The binder covers a surface of helices and loops on a phage gp6-like head-tail connector protein from Clostridia. One helix presents a phenylalanine, another carries tyrosines and charged side chains, and the chain ends in an isoleucine and a tryptophan.

Target sequence: MDKELLLDSVKNKLNITWEDSLTNFKLSDLVNDAIVAMNFKLGADIDYSKNGLEHQLFLNYCLYSYNNCLNEFDTNYMNEIYQIRSIYEVKEYEENEIW

Starting minibinder: DEEIERLVEEIEEKYGGFSFPGQLGSLVERVRLAMKHAPKDNKEAREAAIAFLKSVRDGKGSMSSLKERARVIFKLAGDDAREKAKKEFREMRQ

Co-folded model of the target and the binder:
Amino acid sequence: MDKELLLDSVKNKLNITWEDSLTNFKLSDLVNDAIVAMNFKLGADIDYSKNGLEHQLFLNYCLYSYNNCLNEFDTNYMNEIYQIRSIYEVKEYEENEIW
Amino acid sequence: DEEIERLVEEIEEKYGGFSFPGQLGSLVERVRLAMKHAPKDNKEAREAAIAFLKSVRDGKGSMSSLKERARVIFKLAGDDAREKAKKEFREMRQ
């Protein structure tokens, strides 16, 4: 996963156009935390730097995190979360179950 | 095992319903069943299962890491426990 590309995408989503080492450090922490949280929420280790539904949902998660609104995220994105979960649940079913 | 059942209950309370992807819930239930059938004196499997469940409760670890840890737990639990857990898990899904 290209974390620098992902950080740039998040900065664009947040309308952050300046370069500052403290801002970049704080946003890198936000992005790293979001990767862990979103992998857990979606049930897979996902490459969020690739264009697609996962990428767009990730950007919105970061927006909600940045604005301290994460308590509303699941309700607002319920359909997208279910769609992405089902993609990875189908893939898991097609592979042998872990035992 | 009271600690394992308590941790599973905590996970279900924290992540129940929508909050929890089905395949992670399935993995947690499979670990619970393996430990249900494991010998009571199997400390290594028990410690691994407790650590795994704490990681899930706390939202820590990658999915691949959690899956690998579950594989280790099933191996430590032993073939008999694993086969009984498999049978029980499949019956619950029917």

The binder's first loop lies across target Tyr82 and Arg85, several hydrophobic side chains gather around target Phe40, and its fourth and fifth helices hold target Ile98 and Trp99. All structures and binding effects here are computed estimates, untested by experiment. Each trial mutates the incumbent, the best design so far, and only an improvement replaces it.

The first trial, Pro21→Ala, changes a loop residue that rests against target Lys41, Leu42, Gly43 and Arg85. Predicted affinity decreases. The variant cannot be placed reliably on the target, perhaps because the loop needs proline's ring to hold its shape.

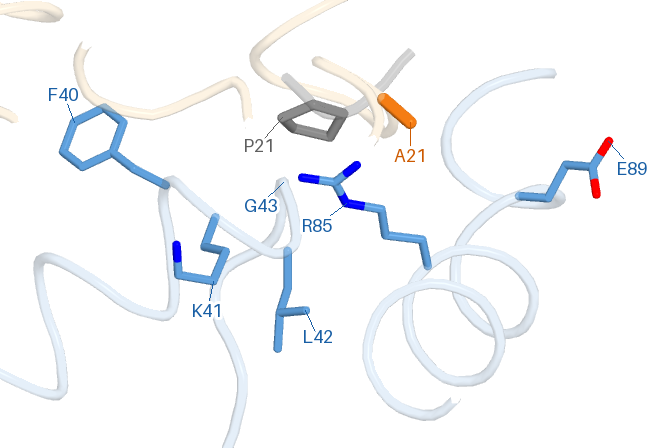
Pro21→Ala is shown near target Lys41, Leu42, Gly43 and Arg85, with the old side chain gray, the new one orange and target residues blue. Throughout, dashed lines are the polar contacts of just the one model drawn; a bond that most other predictions lack is treated as absent in the text.

Gly22→Pro and Gln23→Arg alter the entry to helix 2, where the glycine backbone hydrogen-bonds to target Glu89 and the glutamine lies against Glu89 and Glu92. The pair is predicted to be neutral and is not kept. Arginine might seem suited to these acids, but no dependable binding geometry emerges to show a salt bridge.

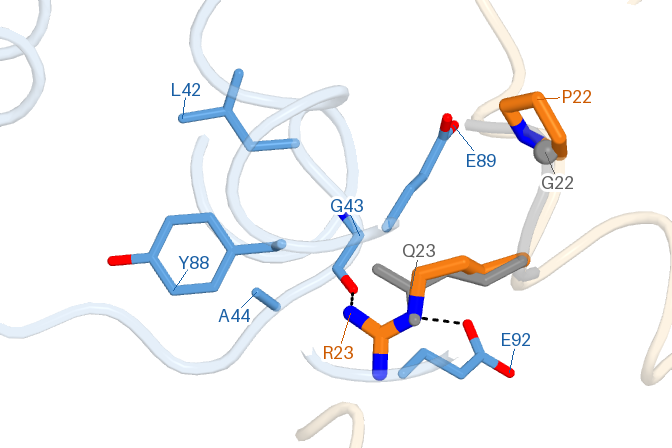
Gly22→Pro and Gln23→Arg appear with target Tyr88, Glu89 and Glu92.

Phe18→His changes a loop residue touching target Asp74, Met78, Ile81 and Tyr82, while Ala85→Glu changes a helix 5 residue against target Trp99. Together they are expected to hurt. The new contacts are uncertain, though either polar replacement could spoil nonpolar packing.

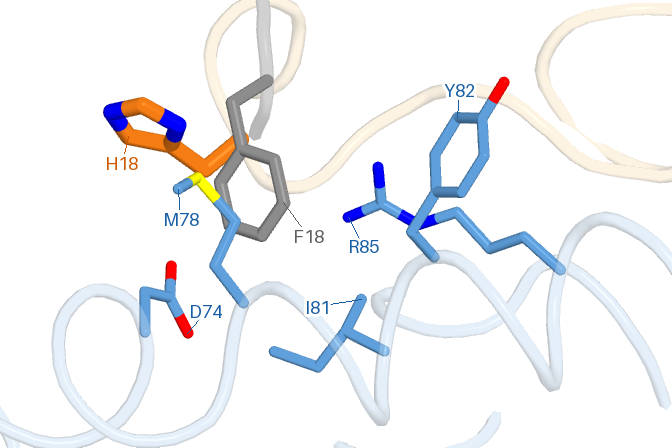
Phe18→His is shown with target Asp74, Met78, Ile81 and Tyr82.

Leu24→Ala in helix 2 and Val56→Leu in helix 3 redistribute bulk between two residues that contact target Phe40. Predicted binding is weaker, with no well-defined complex. Extra volume at one position may be unable to fill the space left at the other.

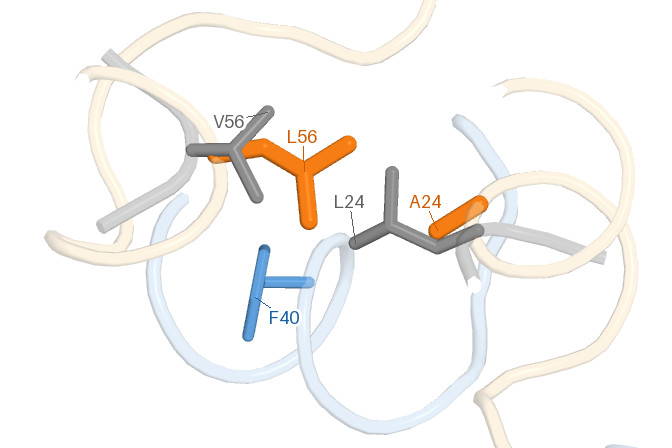
Leu24→Ala and Val56→Leu are drawn with target Phe40.

The next trial combines Phe18→Leu, at the patch around target Met78, with Met63→Phe in helix 4, where methionine spans target Phe40, Gly43, Ala44 and Asp45. The combination is predicted to be deleterious, and the binder's placement is unresolved. Both positions stay hydrophobic, which suggests that shape matters in at least one.

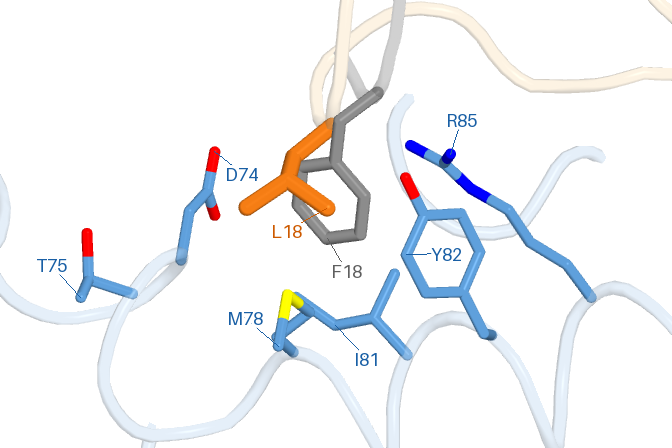
Phe18→Leu appears beside target Met78, Ile81 and Tyr82.

Ala85→Trp enlarges the small binder side chain that meets target Trp99. This mutation is predicted to weaken binding. No reliable arrangement is found, but an indole, like the earlier glutamate, may take up room that the target's tryptophan needs.

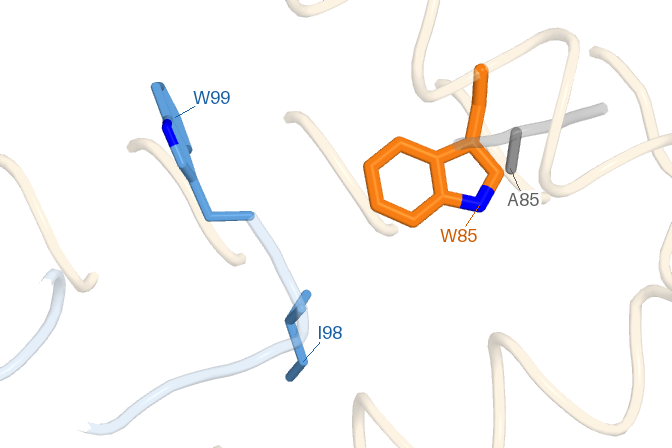
Ala85→Trp is shown with target Ile98 and Trp99.

Gln23→Asn shortens the side chain lying against target Glu89 and Glu92 by one methylene. Predicted affinity increases greatly, and the variant becomes the incumbent. Asparagine keeps those contacts and hydrogen-bonds to the target's Glu92 side chain and the backbone of Gly43 and Tyr88. Its shorter reach probably positions the amide better, outweighing the loss of backbone hydrogen bonds from binder Phe18 and Ser19 to target Arg85.

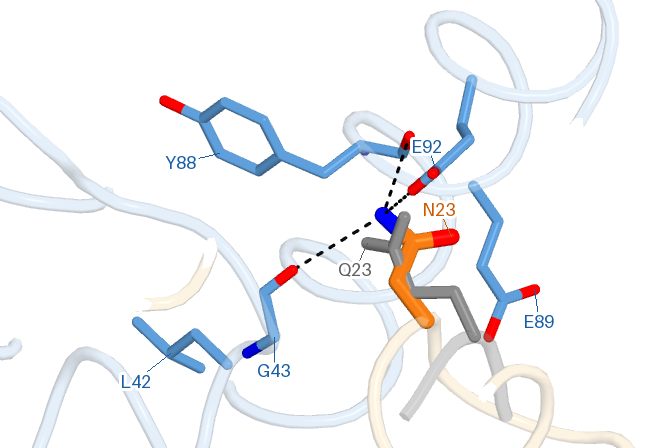
Gln23→Asn is drawn among target Gly43, Tyr88, Glu89 and Glu92.

Ser26→Arg replaces a helix 2 residue that grazes target Glu97, and Gly59→Met a loop residue just within reach of target Val36 and Phe40. Predicted binding is stronger, so both are carried forward. The arginine forms a salt bridge with target Glu89 and the methionine settles against Phe40; charge pairing, nonpolar burial or both could explain the gain. Elsewhere, binder Tyr15 leaves target Phe40, and binder Phe18 regains its hydrogen bond.

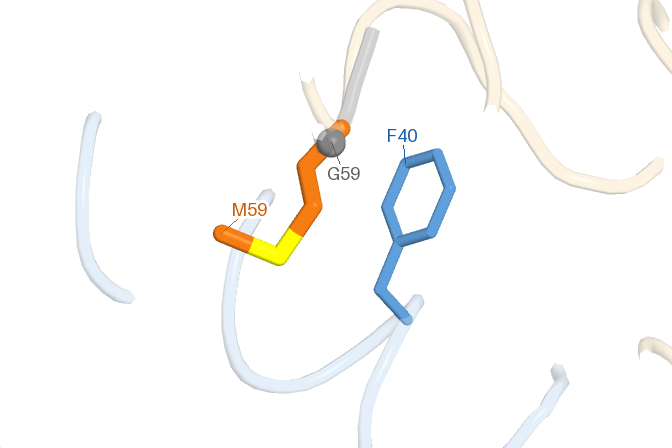
Gly59→Met appears with target Phe40.

Phe18→Tyr adds a hydroxyl to the ring against target Met78 and Tyr82, while Met63→Phe again replaces the methionine beside target Phe40. The pair is expected to hurt severely. The tyrosine has no stable target contact, the new phenylalanine retains target Gly43 and Ala44 but misses Phe40, and binder Pro21 loses its packing there too. The damage appears to spread across the interface, and neither mutation can be singled out.

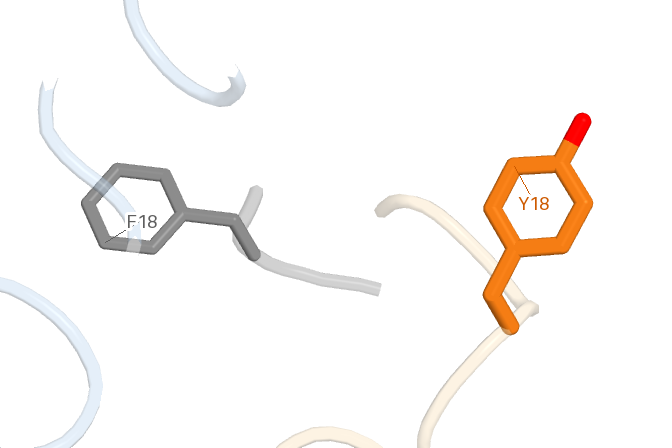
Phe18→Tyr is shown with the old binder laid onto the new pose and no target residue near enough to draw.

Ser64→Thr adds a methyl group to a helix 4 residue whose backbone and hydroxyl both hydrogen-bond to target Asp45. Predicted affinity is essentially unchanged, and serine stays. Threonine makes the same bonds, so the methyl seems to offer nothing further.

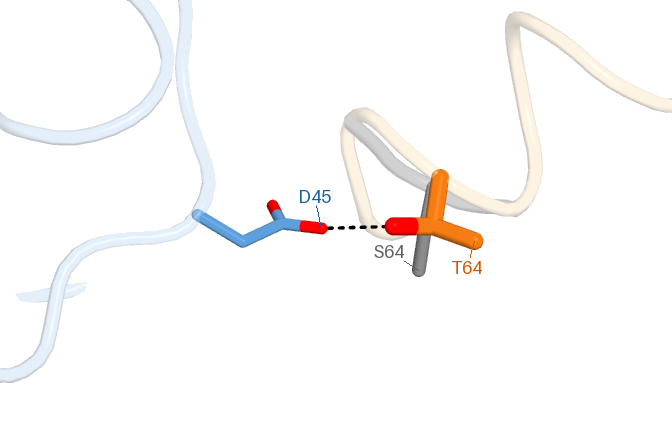
Ser64→Thr is drawn beside target Asp45.

Phe18→Ser removes the ring that covers target Asp74, Met78, Ile81 and Tyr82. The mutation is predicted to be neutral, leaving the incumbent in place. Serine still touches target Tyr82 and keeps the backbone hydrogen bond to Arg85. The ring therefore appears dispensable in this design, a reason for caution in blaming position 18 for the earlier paired losses.

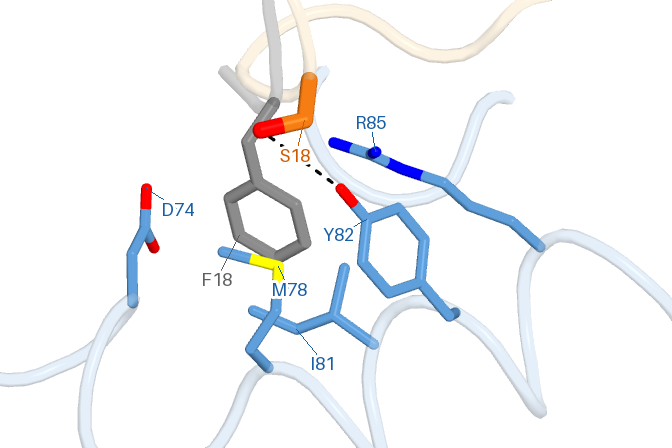
Phe18→Ser appears with target Met78, Ile81, Tyr82 and Arg85.

Met59→Glu and Met63→Trp replace both methionines that lean on target Phe40. Predicted affinity decreases. The glutamate still reaches that ring, whereas the tryptophan loses it and hydrogen-bonds to the backbone of target Gly43. The new bond may be poor compensation for lost packing or for a charge beside an aromatic surface.

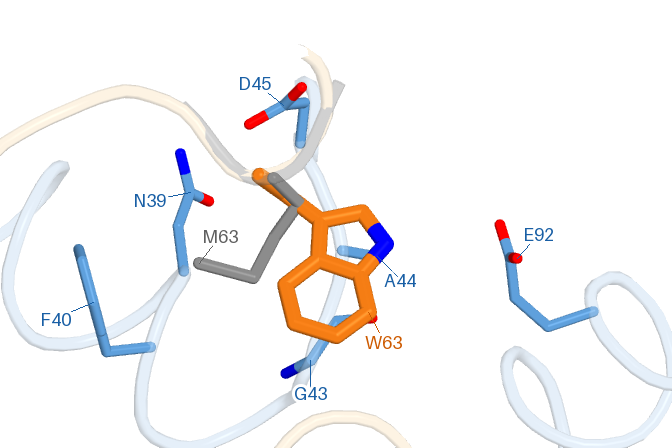
Met63→Trp is shown with target Phe40, Gly43, Ala44 and Asp45.

Phe20→Gln and Lys60→Ile change loop residues that only brush target Arg85 and Phe40, respectively. The pair is predicted to be beneficial and joins the incumbent. Glutamine lies against target Tyr82 and hydrogen-bonds through its backbone to Arg85, as binder Phe18 gives up that bond; isoleucine remains peripheral. Binder Tyr15 returns to target Phe40, and binder Gly22 bonds to target Glu89. The contacts suggest a better-seated first loop, although neither mutation is tested alone.

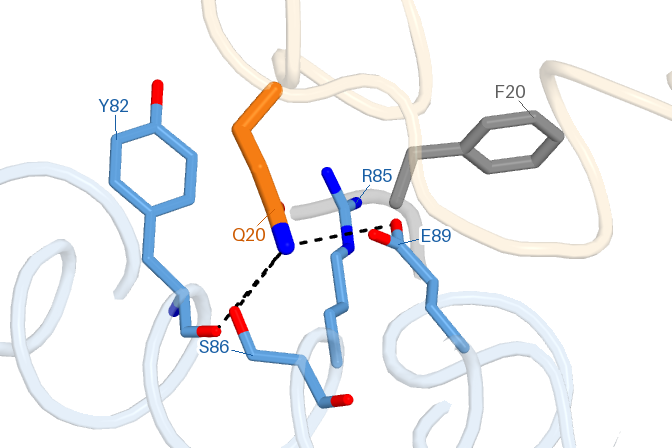
Phe20→Gln appears with target Tyr82, Arg85 and Glu89, with the old binder superimposed on the new pose.

Met59→Asn puts a short amide in place of a side chain now touching target Ala37 and Phe40. Predicted binding is weaker. Asparagine keeps the Phe40 contact but not Ala37, and binder Lys67 and Phe74 slip from target Ile98. Along with the glutamate variant, this suggests a preference for a long, nonpolar side chain.

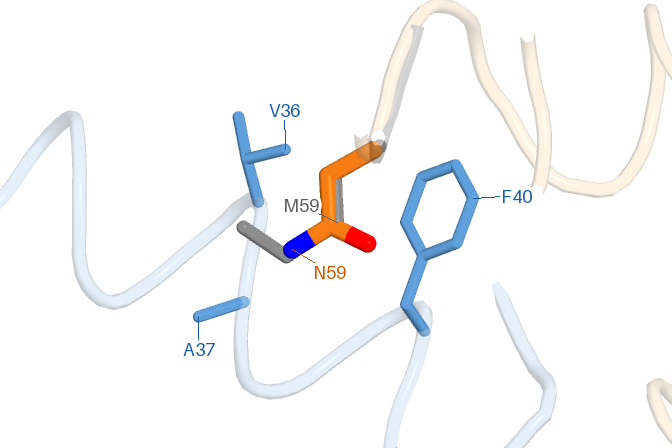
Met59→Asn is drawn with target Val36, Ala37 and Phe40.

Pro21→Asp alters a proline that, in this incumbent, only skims target Arg85 and Glu89. The mutation is predicted to weaken binding. Aspartate makes little contact itself, and its neighbors Gln20 and Gly22 lose their backbone hydrogen bonds to the target. As with alanine, the likely cost is a less constrained loop.

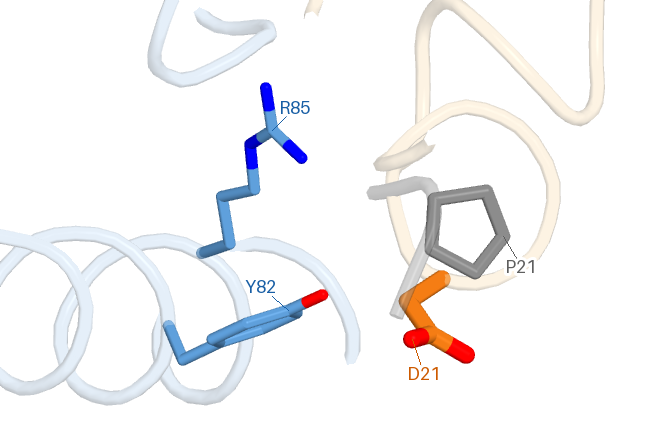
Pro21→Asp is shown near target Tyr82 and Arg85.

Gly61→Pro stiffens the loop before helix 4, at a residue in marginal contact with target Phe40. Predicted affinity decreases sharply, and no trustworthy bound arrangement remains. So faint a contact does not explain the loss; glycine may allow a backbone turn that proline cannot adopt.

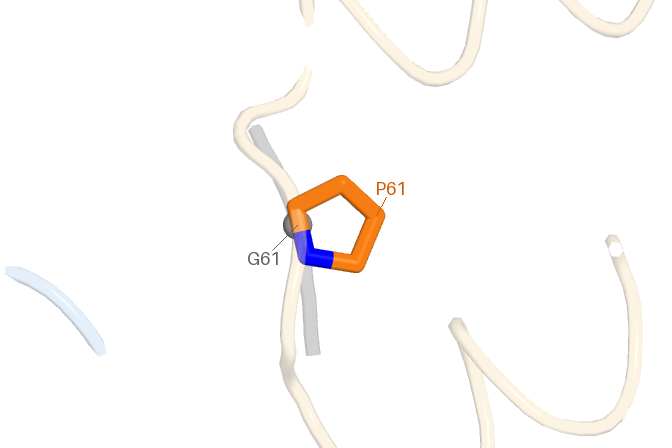
Gly61→Pro appears with no target residue close enough to draw.

Leu24→Asp introduces a carboxylate where helix 2 meets target Phe40. It is predicted to be strongly deleterious. Aspartate leaves the ring and sits close to the like charge of target Glu89, while binder Gly22 and Asn23 lose hydrogen bonds to target Glu89 and Tyr88, respectively. Repulsion probably compounds the loss of hydrophobic packing.

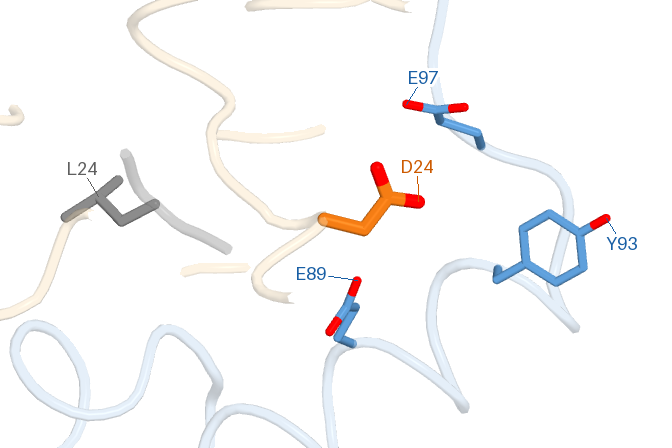
Leu24→Asp is drawn with target Glu89, Tyr93 and Glu97, with the old binder overlaid on the new pose.

The best design carries Phe20→Gln, Gln23→Asn, Ser26→Arg, Gly59→Met and Lys60→Ile. Its predicted binding is far stronger than that of the start, and its interface is modeled with confidence.

Final sequence: DEEIERLVEEIEEKYGGFSQPGNLGRLVERVRLAMKHAPKDNKEAREAAIAFLKSVRDMIGSMSSLKERARVIFKLAGDDAREKAKKEFREMRQ

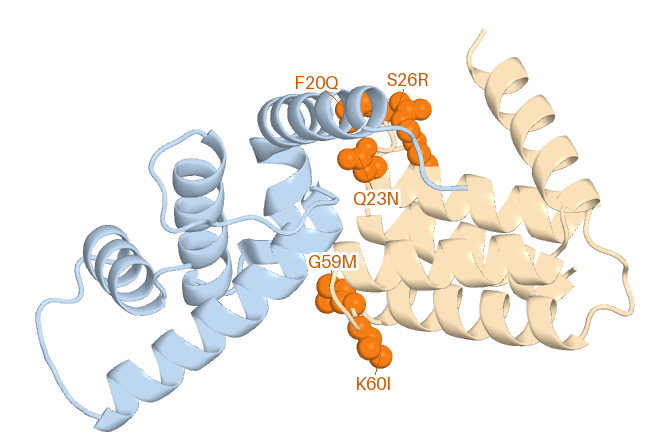
The whole final complex shows the target in pale blue and the binder in pale orange, with side chains that differ from the start as orange spheres.

The predictions favor a binder that surrounds target Phe40 with hydrophobic side chains, here Tyr15, Leu24, Met59, Met63 and Leu66. Along the target helix from Tyr82 to Glu92, they favor well-placed polar groups, above all the short amide of binder Asn23. Binder Gln20 and Arg26 also lie there, though each is supported only as half of a pair, and Arg26 ends up resting on target Glu89 without its salt bridge. Binder Lys67 and Arg93 pair with target Glu92 and Glu97, and either serine or threonine at position 64 suits target Asp45. Target Trp99 sits among binder Phe74, Phe89 and a small Ala85.

The models also favor keeping binder Pro21 and Gly61, probably for loop shape, whereas position 18 tolerates serine. They argue against an acid at binder position 24, a short polar residue at 59 and bulk at 85, and, less certainly because it is only tested in pairs, an aromatic ring at 63.